The target is the disintegrin domain of mouse ADAMTS15 (a disintegrin and metalloproteinase with thrombospondin motifs 15).

Target sequence: SKPITLPEDLPGTSYSLSQQCELAFGVGSKPCPYMQYCTKLWCTGKAKGQMVCQTRHFPWADGTSCGEGKFCLKGACVERHNPNKYRV

Starting antibody Fv, numbered sequentially along each chain: VH: QVQLVQSGAEVKKPGASVKVSCKASGYTFTDSYIHWVRQAPGQGLEWMGYIDAKDGFANYHQNFKDRVTMTRDTSISTAYMELSRLRSDDTAVYYCARGDAKKIPEGTFDPWGQGTTVTVSS VL: DIVMSQSPSSLSASVGDRVTITCKSSQSLYDPQKGKNRLAWYQQKPGKSPKLLIYWADKLESGVPDRFSGSGSGTDFTLTISSLQPEDFATYYCQQQLIPFTFGQGTKLEIK

All structures and binding effects described here are computed predictions, not experimental measurements.

The first variant, with isoleucine in place of heavy-chain Ala58 and leucine in place of light-chain Gln33, is predicted to be damaging. In the starting design, Ala58 pairs its backbone with target Met51 and Cys53, while Gln33 hydrogen-bonds to target Tyr37. The variant has no reliable pose to explain the loss, and the start remains the working design.

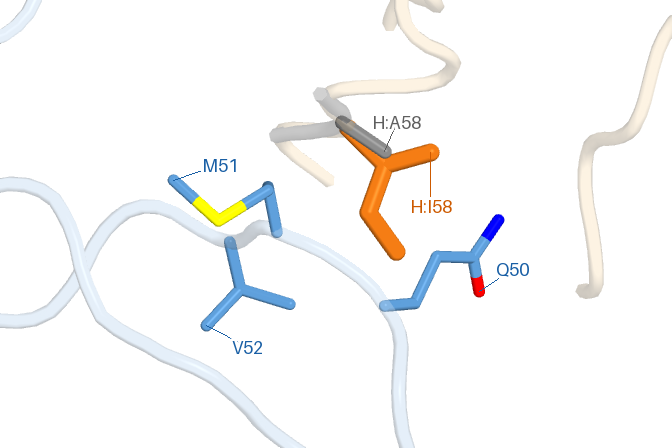
Isoleucine (orange) replaces heavy-chain Ala58 (gray) beside target Gln50, Met51 and Val52 (blue). Dashes in these pictures mark polar contacts in a single prediction; the text goes by what most predictions agree on, which may be fewer bonds.

Tyrosine in place of light-chain Asp31, with phenylalanine in place of light-chain Leu98, is predicted to be tolerated. Tyr31 still lies against target Tyr37 but loses the hydrogen bond. Position 98 shifts from target Tyr34 and Gln36 to Met35 and Gln36, and the backbone of light-chain Ser28 gains a hydrogen bond to that glutamine. Gains and losses may cancel, and neither substitution is kept.

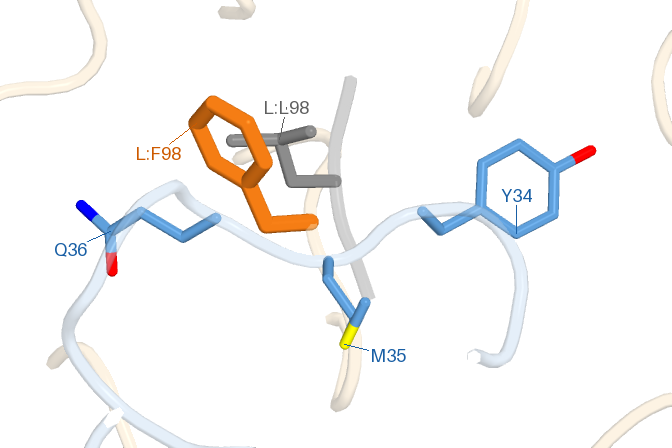
Phenylalanine replaces light-chain Leu98 near target Tyr34, Met35 and Gln36.

Putting proline in place of heavy-chain Ile51 and isoleucine in place of light-chain Leu98 is predicted to be damaging. Ile51 only grazes target Gln50, and the new contacts are uncertain. Proline may distort CDR-H2, or the β-branched isoleucine may fit poorly against target Tyr34 and Gln36.

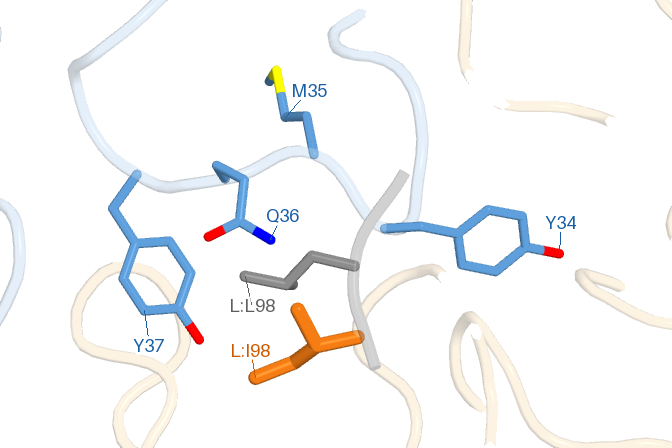
Isoleucine replaces light-chain Leu98 beside target Tyr34 through Tyr37.

Asparagine in place of both heavy-chain Asp55 and light-chain Gln97 is predicted to be advantageous, and both enter the working design. Neither original residue touches the target steadily, and afterward Asn97 merely brushes target Tyr34. The contacts do not explain the gain.

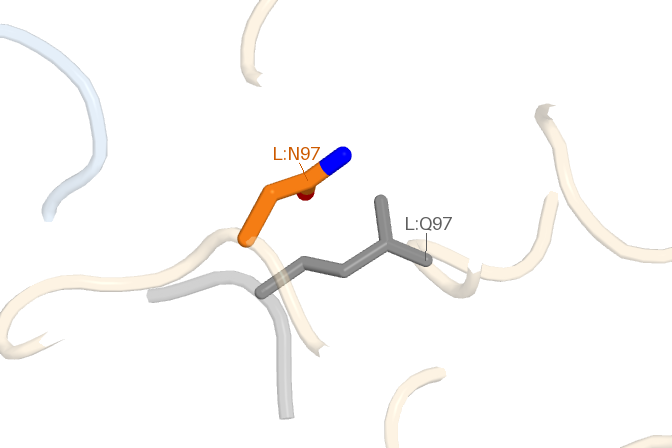
Asparagine replaces light-chain Gln97, with no target residue close enough to draw.

Tyrosine in place of light-chain Asp31, now with lysine in place of light-chain Arg38, is predicted to be damaging. Asp31 hydrogen-bonds to target Tyr37, and Arg38 skims target Tyr34. The variant cannot be placed reliably. Earlier tolerance of Tyr31 casts suspicion on the lysine, although the backgrounds differ.

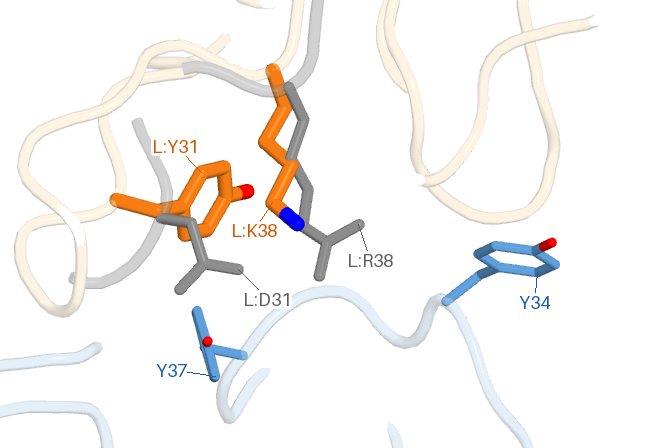
Tyrosine and lysine replace light-chain Asp31 and Arg38 near target Tyr34 and Tyr37.

With tryptophan in place of both heavy-chain Ala58 and heavy-chain Gly107, the change is predicted to be severely damaging. Ala58 lies along the target strand carrying Met51 and Cys53, and Gly107 just reaches target Tyr34. Large rings could crowd either site, though no dependable pose confirms this.

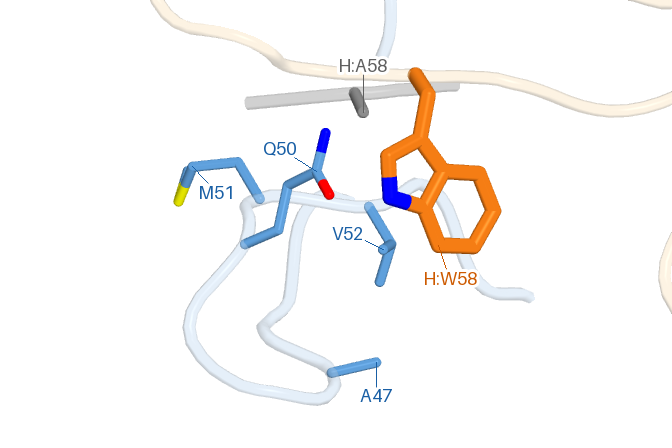
Tryptophan replaces heavy-chain Ala58 near target Ala47, Gln50, Met51 and Val52.

Aspartate in place of heavy-chain Tyr33, together with phenylalanine in place of heavy-chain Ala58, is also predicted to be severely damaging. Tyr33 rests against target Pro33 and Tyr34, whose rings a short, charged side chain would cover poorly. Phenylalanine may also disturb the backbone pairing at position 58. The new arrangement is unresolved, and either substitution could be responsible.

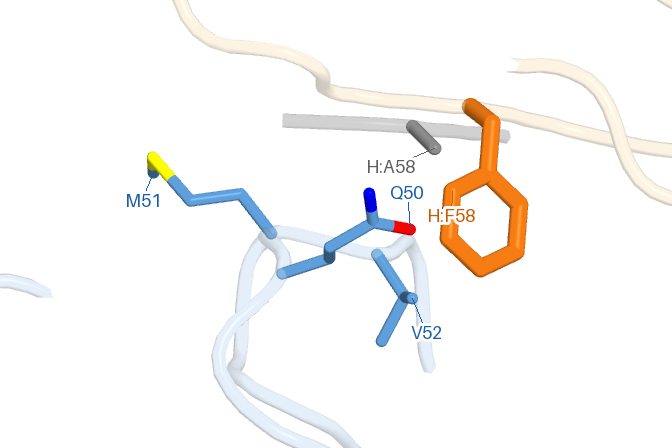
Phenylalanine replaces heavy-chain Ala58 alongside target Gln50, Met51 and Val52.

A variant with arginine in place of heavy-chain Gly107 and lysine in place of light-chain Arg38 is predicted to be damaging. Both original residues only graze target Tyr34, and their replacements cannot be positioned with confidence. Each position has now been changed in two unfavorable pairs, so light contact may not mean freedom to vary.

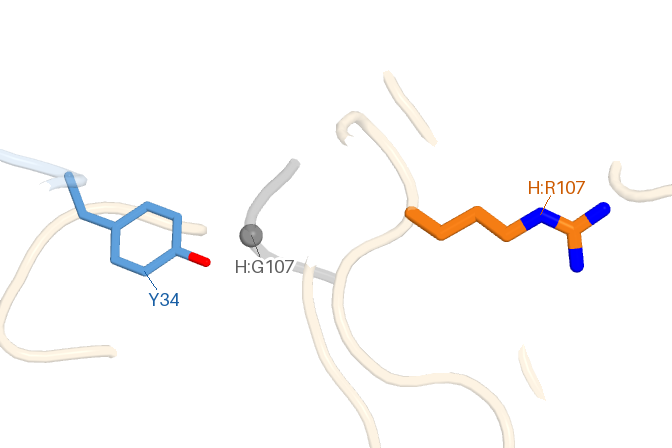
Arginine replaces heavy-chain Gly107 near target Tyr34, with the variant laid onto the earlier design's pose.

Isoleucine in place of heavy-chain Asn59 and leucine in place of light-chain Gln33 are together predicted to be damaging. Ile59 keeps contact with target Cys53 and adds target Pro33, but neighboring heavy-chain Ala58 loses its backbone hydrogen bond to Cys53. Leu33 stays against target Tyr37 and Gly67 while losing the Tyr37 hydrogen bond and the contact with target Cys66. The added nonpolar contact apparently fails to repay these losses.

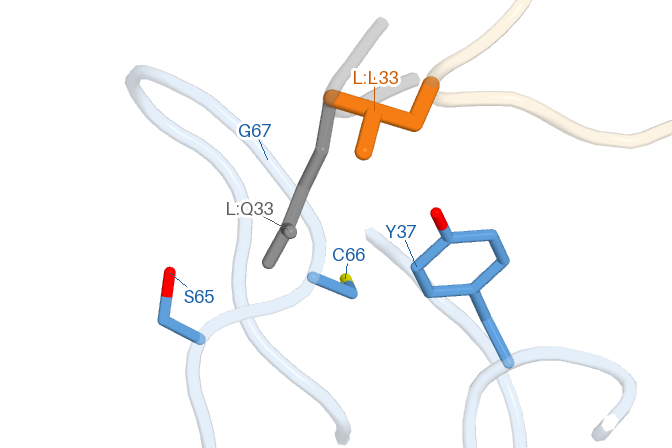
Leucine replaces light-chain Gln33 near target Tyr37, Ser65, Cys66 and Gly67.

Combining arginine in place of heavy-chain Tyr50 with leucine in place of light-chain Ile99 is predicted to be severely damaging. Both original residues press against target Tyr34, and Ile99 also pairs with its backbone. No trustworthy pose emerges, but a new charge and altered branching could disrupt the enclosure around that ring.

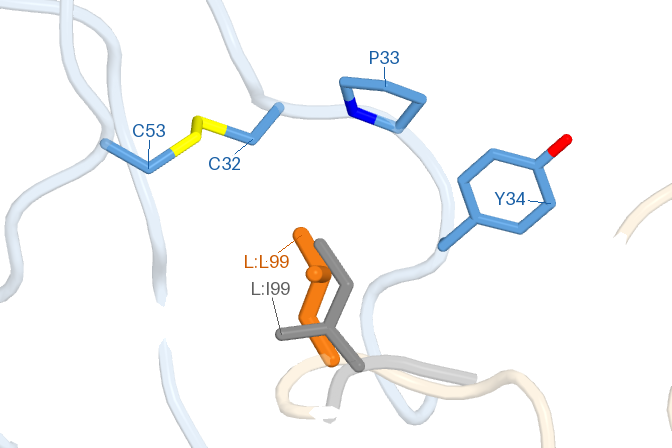
Leucine replaces light-chain Ile99 near target Cys32, Pro33, Tyr34 and Cys53.

Valine in place of light-chain Asp31, with tryptophan in place of light-chain Leu98, is predicted to be damaging. Valine's side chain cannot reproduce the hydrogen bond to target Tyr37, and tryptophan may be too large where leucine meets target Gln36. Both explanations are tentative, since the variant's placement is uncertain.

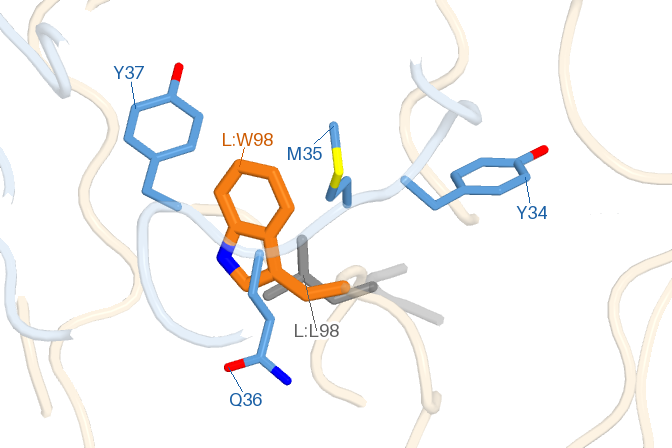
Tryptophan replaces light-chain Leu98 beside target Tyr34 through Tyr37.

Valine in place of heavy-chain Phe57, paired with leucine in place of light-chain Gln33, is predicted to be advantageous. Position 57 moves from target Thr44 and Met51 to Met51 and Val52, where a compact, strand-favoring valine plausibly suits the adjacent backbone pairing. Leu33 loses the hydrogen bond to target Tyr37 but still touches it, along with target Cys66 and Gly67. Both join the working design. Because Leu33 appeared in two unfavorable variants, valine is the likelier contributor, though it is not tested alone.

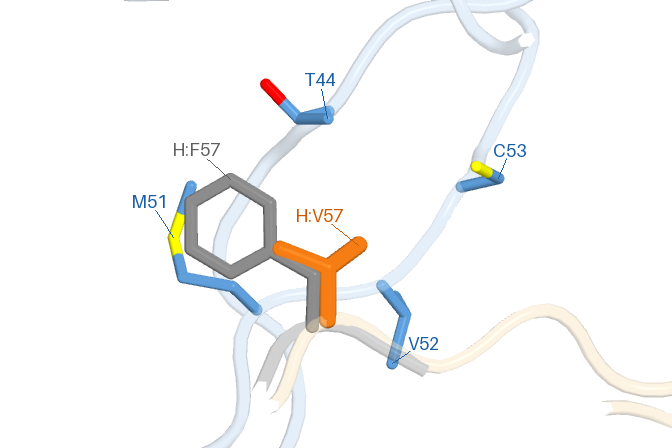
Valine replaces heavy-chain Phe57 near target Thr44, Met51, Val52 and Cys53.

Returning phenylalanine in place of heavy-chain Val57, with isoleucine in place of heavy-chain Ala58, is predicted to be severely damaging. The ring adds contacts with target Cys32, Pro33, Thr44 and Cys53, and Ile58 meets target Gln50 and Val52. However, position 58 loses its backbone bond to target Cys53, and light-chain Gln27 loses its hydrogen bond to target Gln36. Two bulky neighbors may gain packing at the expense of strand alignment.

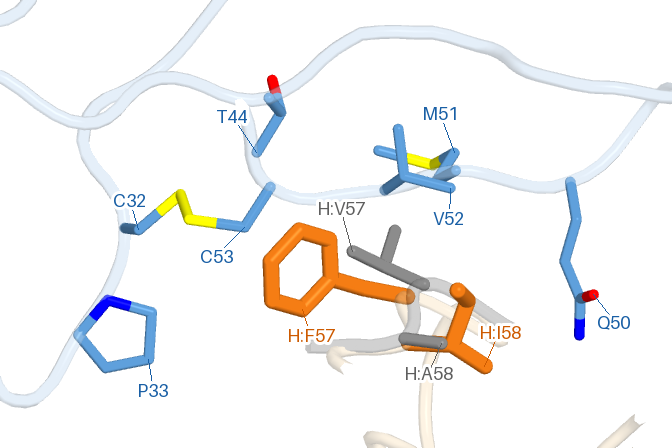
Phenylalanine and isoleucine replace heavy-chain Val57 and Ala58 near target Pro33, Thr44 and Gln50 through Cys53.

Isoleucine in place of heavy-chain Ala58, this time with lysine in place of heavy-chain Ala101, is predicted to be tolerated. Next to Val57, Ile58 touches target Gln50 and Val52 and keeps the backbone bonds to target Met51 and Cys53, which supports the idea of crowding beside Phe57. Position 101 has no steady target contact before or after. Target Tyr34 trades a hydrogen bond with heavy-chain Asp100 for one with heavy-chain His35, and gains packing from His35 and heavy-chain Tyr50. The working design is unchanged.

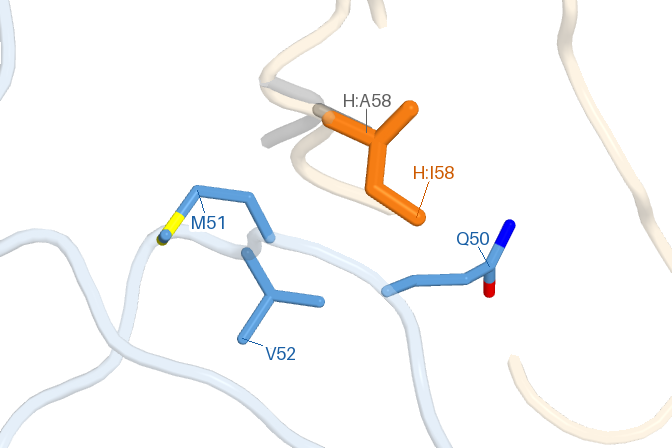
Isoleucine replaces heavy-chain Ala58 next to target Gln50, Met51 and Val52.

Alanine in place of heavy-chain Gly99, with phenylalanine in place of light-chain Leu98, is predicted to be strongly advantageous, and both are carried forward. Phe98 keeps target Gln36 and adds Met35, a good partner for an aromatic ring. Ala99 brushes target Tyr34, where glycine made no steady contact, and may stiffen CDR-H3. Light-chain Leu33 loses touch with target Cys66 and Gly67. Target Tyr34 changes partners as in the previous variant, so that rearrangement alone is unlikely to explain the gain. Neither substitution can take sole credit.

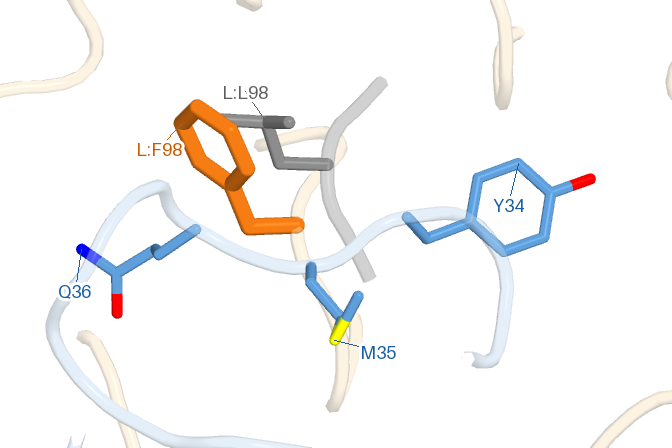
Phenylalanine replaces light-chain Leu98 alongside target Tyr34, Met35 and Gln36.

Proline in place of heavy-chain Ala58 and glutamine in place of light-chain Leu33 are predicted to be tolerated, but are not kept. Proline lacks an amide hydrogen, consistent with the lost backbone bond to target Met51. It keeps the bond to target Cys53 and may compensate by touching target Gln50 and Val52, although heavy-chain Tyr60 loses contact with that valine. Gln33 stays on target Tyr37 and adds Cys66 without regaining its hydrogen bond.

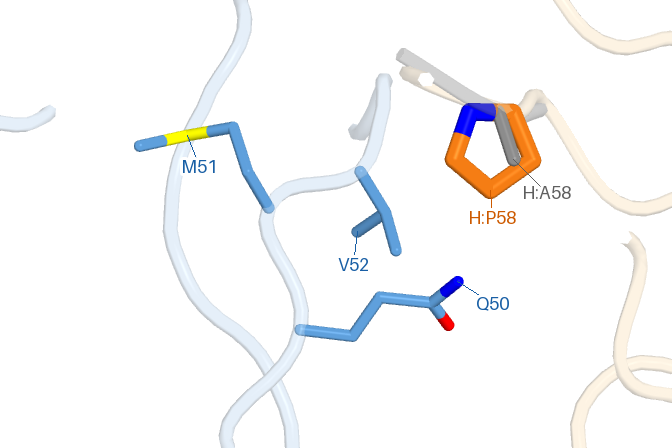
Proline replaces heavy-chain Ala58 beside target Gln50, Met51 and Val52.

The best design carries heavy-chain Asn55, Val57 and Ala99 with light-chain Leu33, Asn97 and Phe98, a combination predicted to be strongly advantageous over the start.

Final sequence: VH: QVQLVQSGAEVKKPGASVKVSCKASGYTFTDSYIHWVRQAPGQGLEWMGYIDAKNGVANYHQNFKDRVTMTRDTSISTAYMELSRLRSDDTAVYYCARADAKKIPEGTFDPWGQGTTVTVSS VL: DIVMSQSPSSLSASVGDRVTITCKSSQSLYDPLKGKNRLAWYQQKPGKSPKLLIYWADKLESGVPDRFSGSGSGTDFTLTISSLQPEDFATYYCQQNFIPFTFGQGTKLEIK

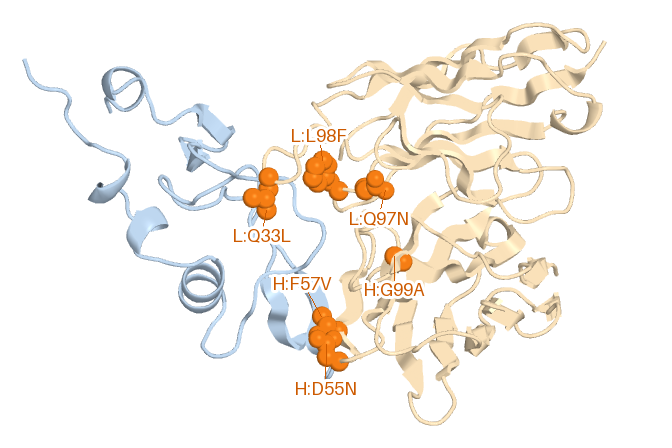
The final complex shows the target in pale blue, the binder in pale orange and side chains that differ from the start as orange spheres.

The predictions favor a binder that encloses target Tyr34 with largely aromatic and nonpolar side chains. Heavy-chain Tyr33, Tyr50 and Glu106 and light-chain Ile99 and Phe101 surround it, with hydrogen bonds from heavy-chain His35 and the Ile99 backbone. Small residues appear to suit nearby heavy-chain positions 99 and 107.

Along the target strand from Gln50 to Cys53, they favor backbone pairing through heavy-chain Ala58, flanked by compact Val57 and Asn59, while heavy-chain Tyr60 and the Met70 backbone hydrogen-bond to target Gln50. On the light chain, the preferred arrangement has aromatic Phe98 against target Met35 and Gln36, and polar Gln27 bonded to that glutamine. Light-chain Asp31 hydrogen-bonds to target Tyr37, with light-chain Pro32 and either leucine or glutamine at position 33 packed alongside.

The predictions argue against charged replacements for heavy-chain Tyr33 and Tyr50, aromatic residues at heavy-chain position 58, combined bulk at heavy-chain positions 57 and 58, lysine at light-chain position 38, and extra packing that costs the backbone bond to target Cys53. Every substitution was assessed in a pair, so these single-position preferences remain inferences.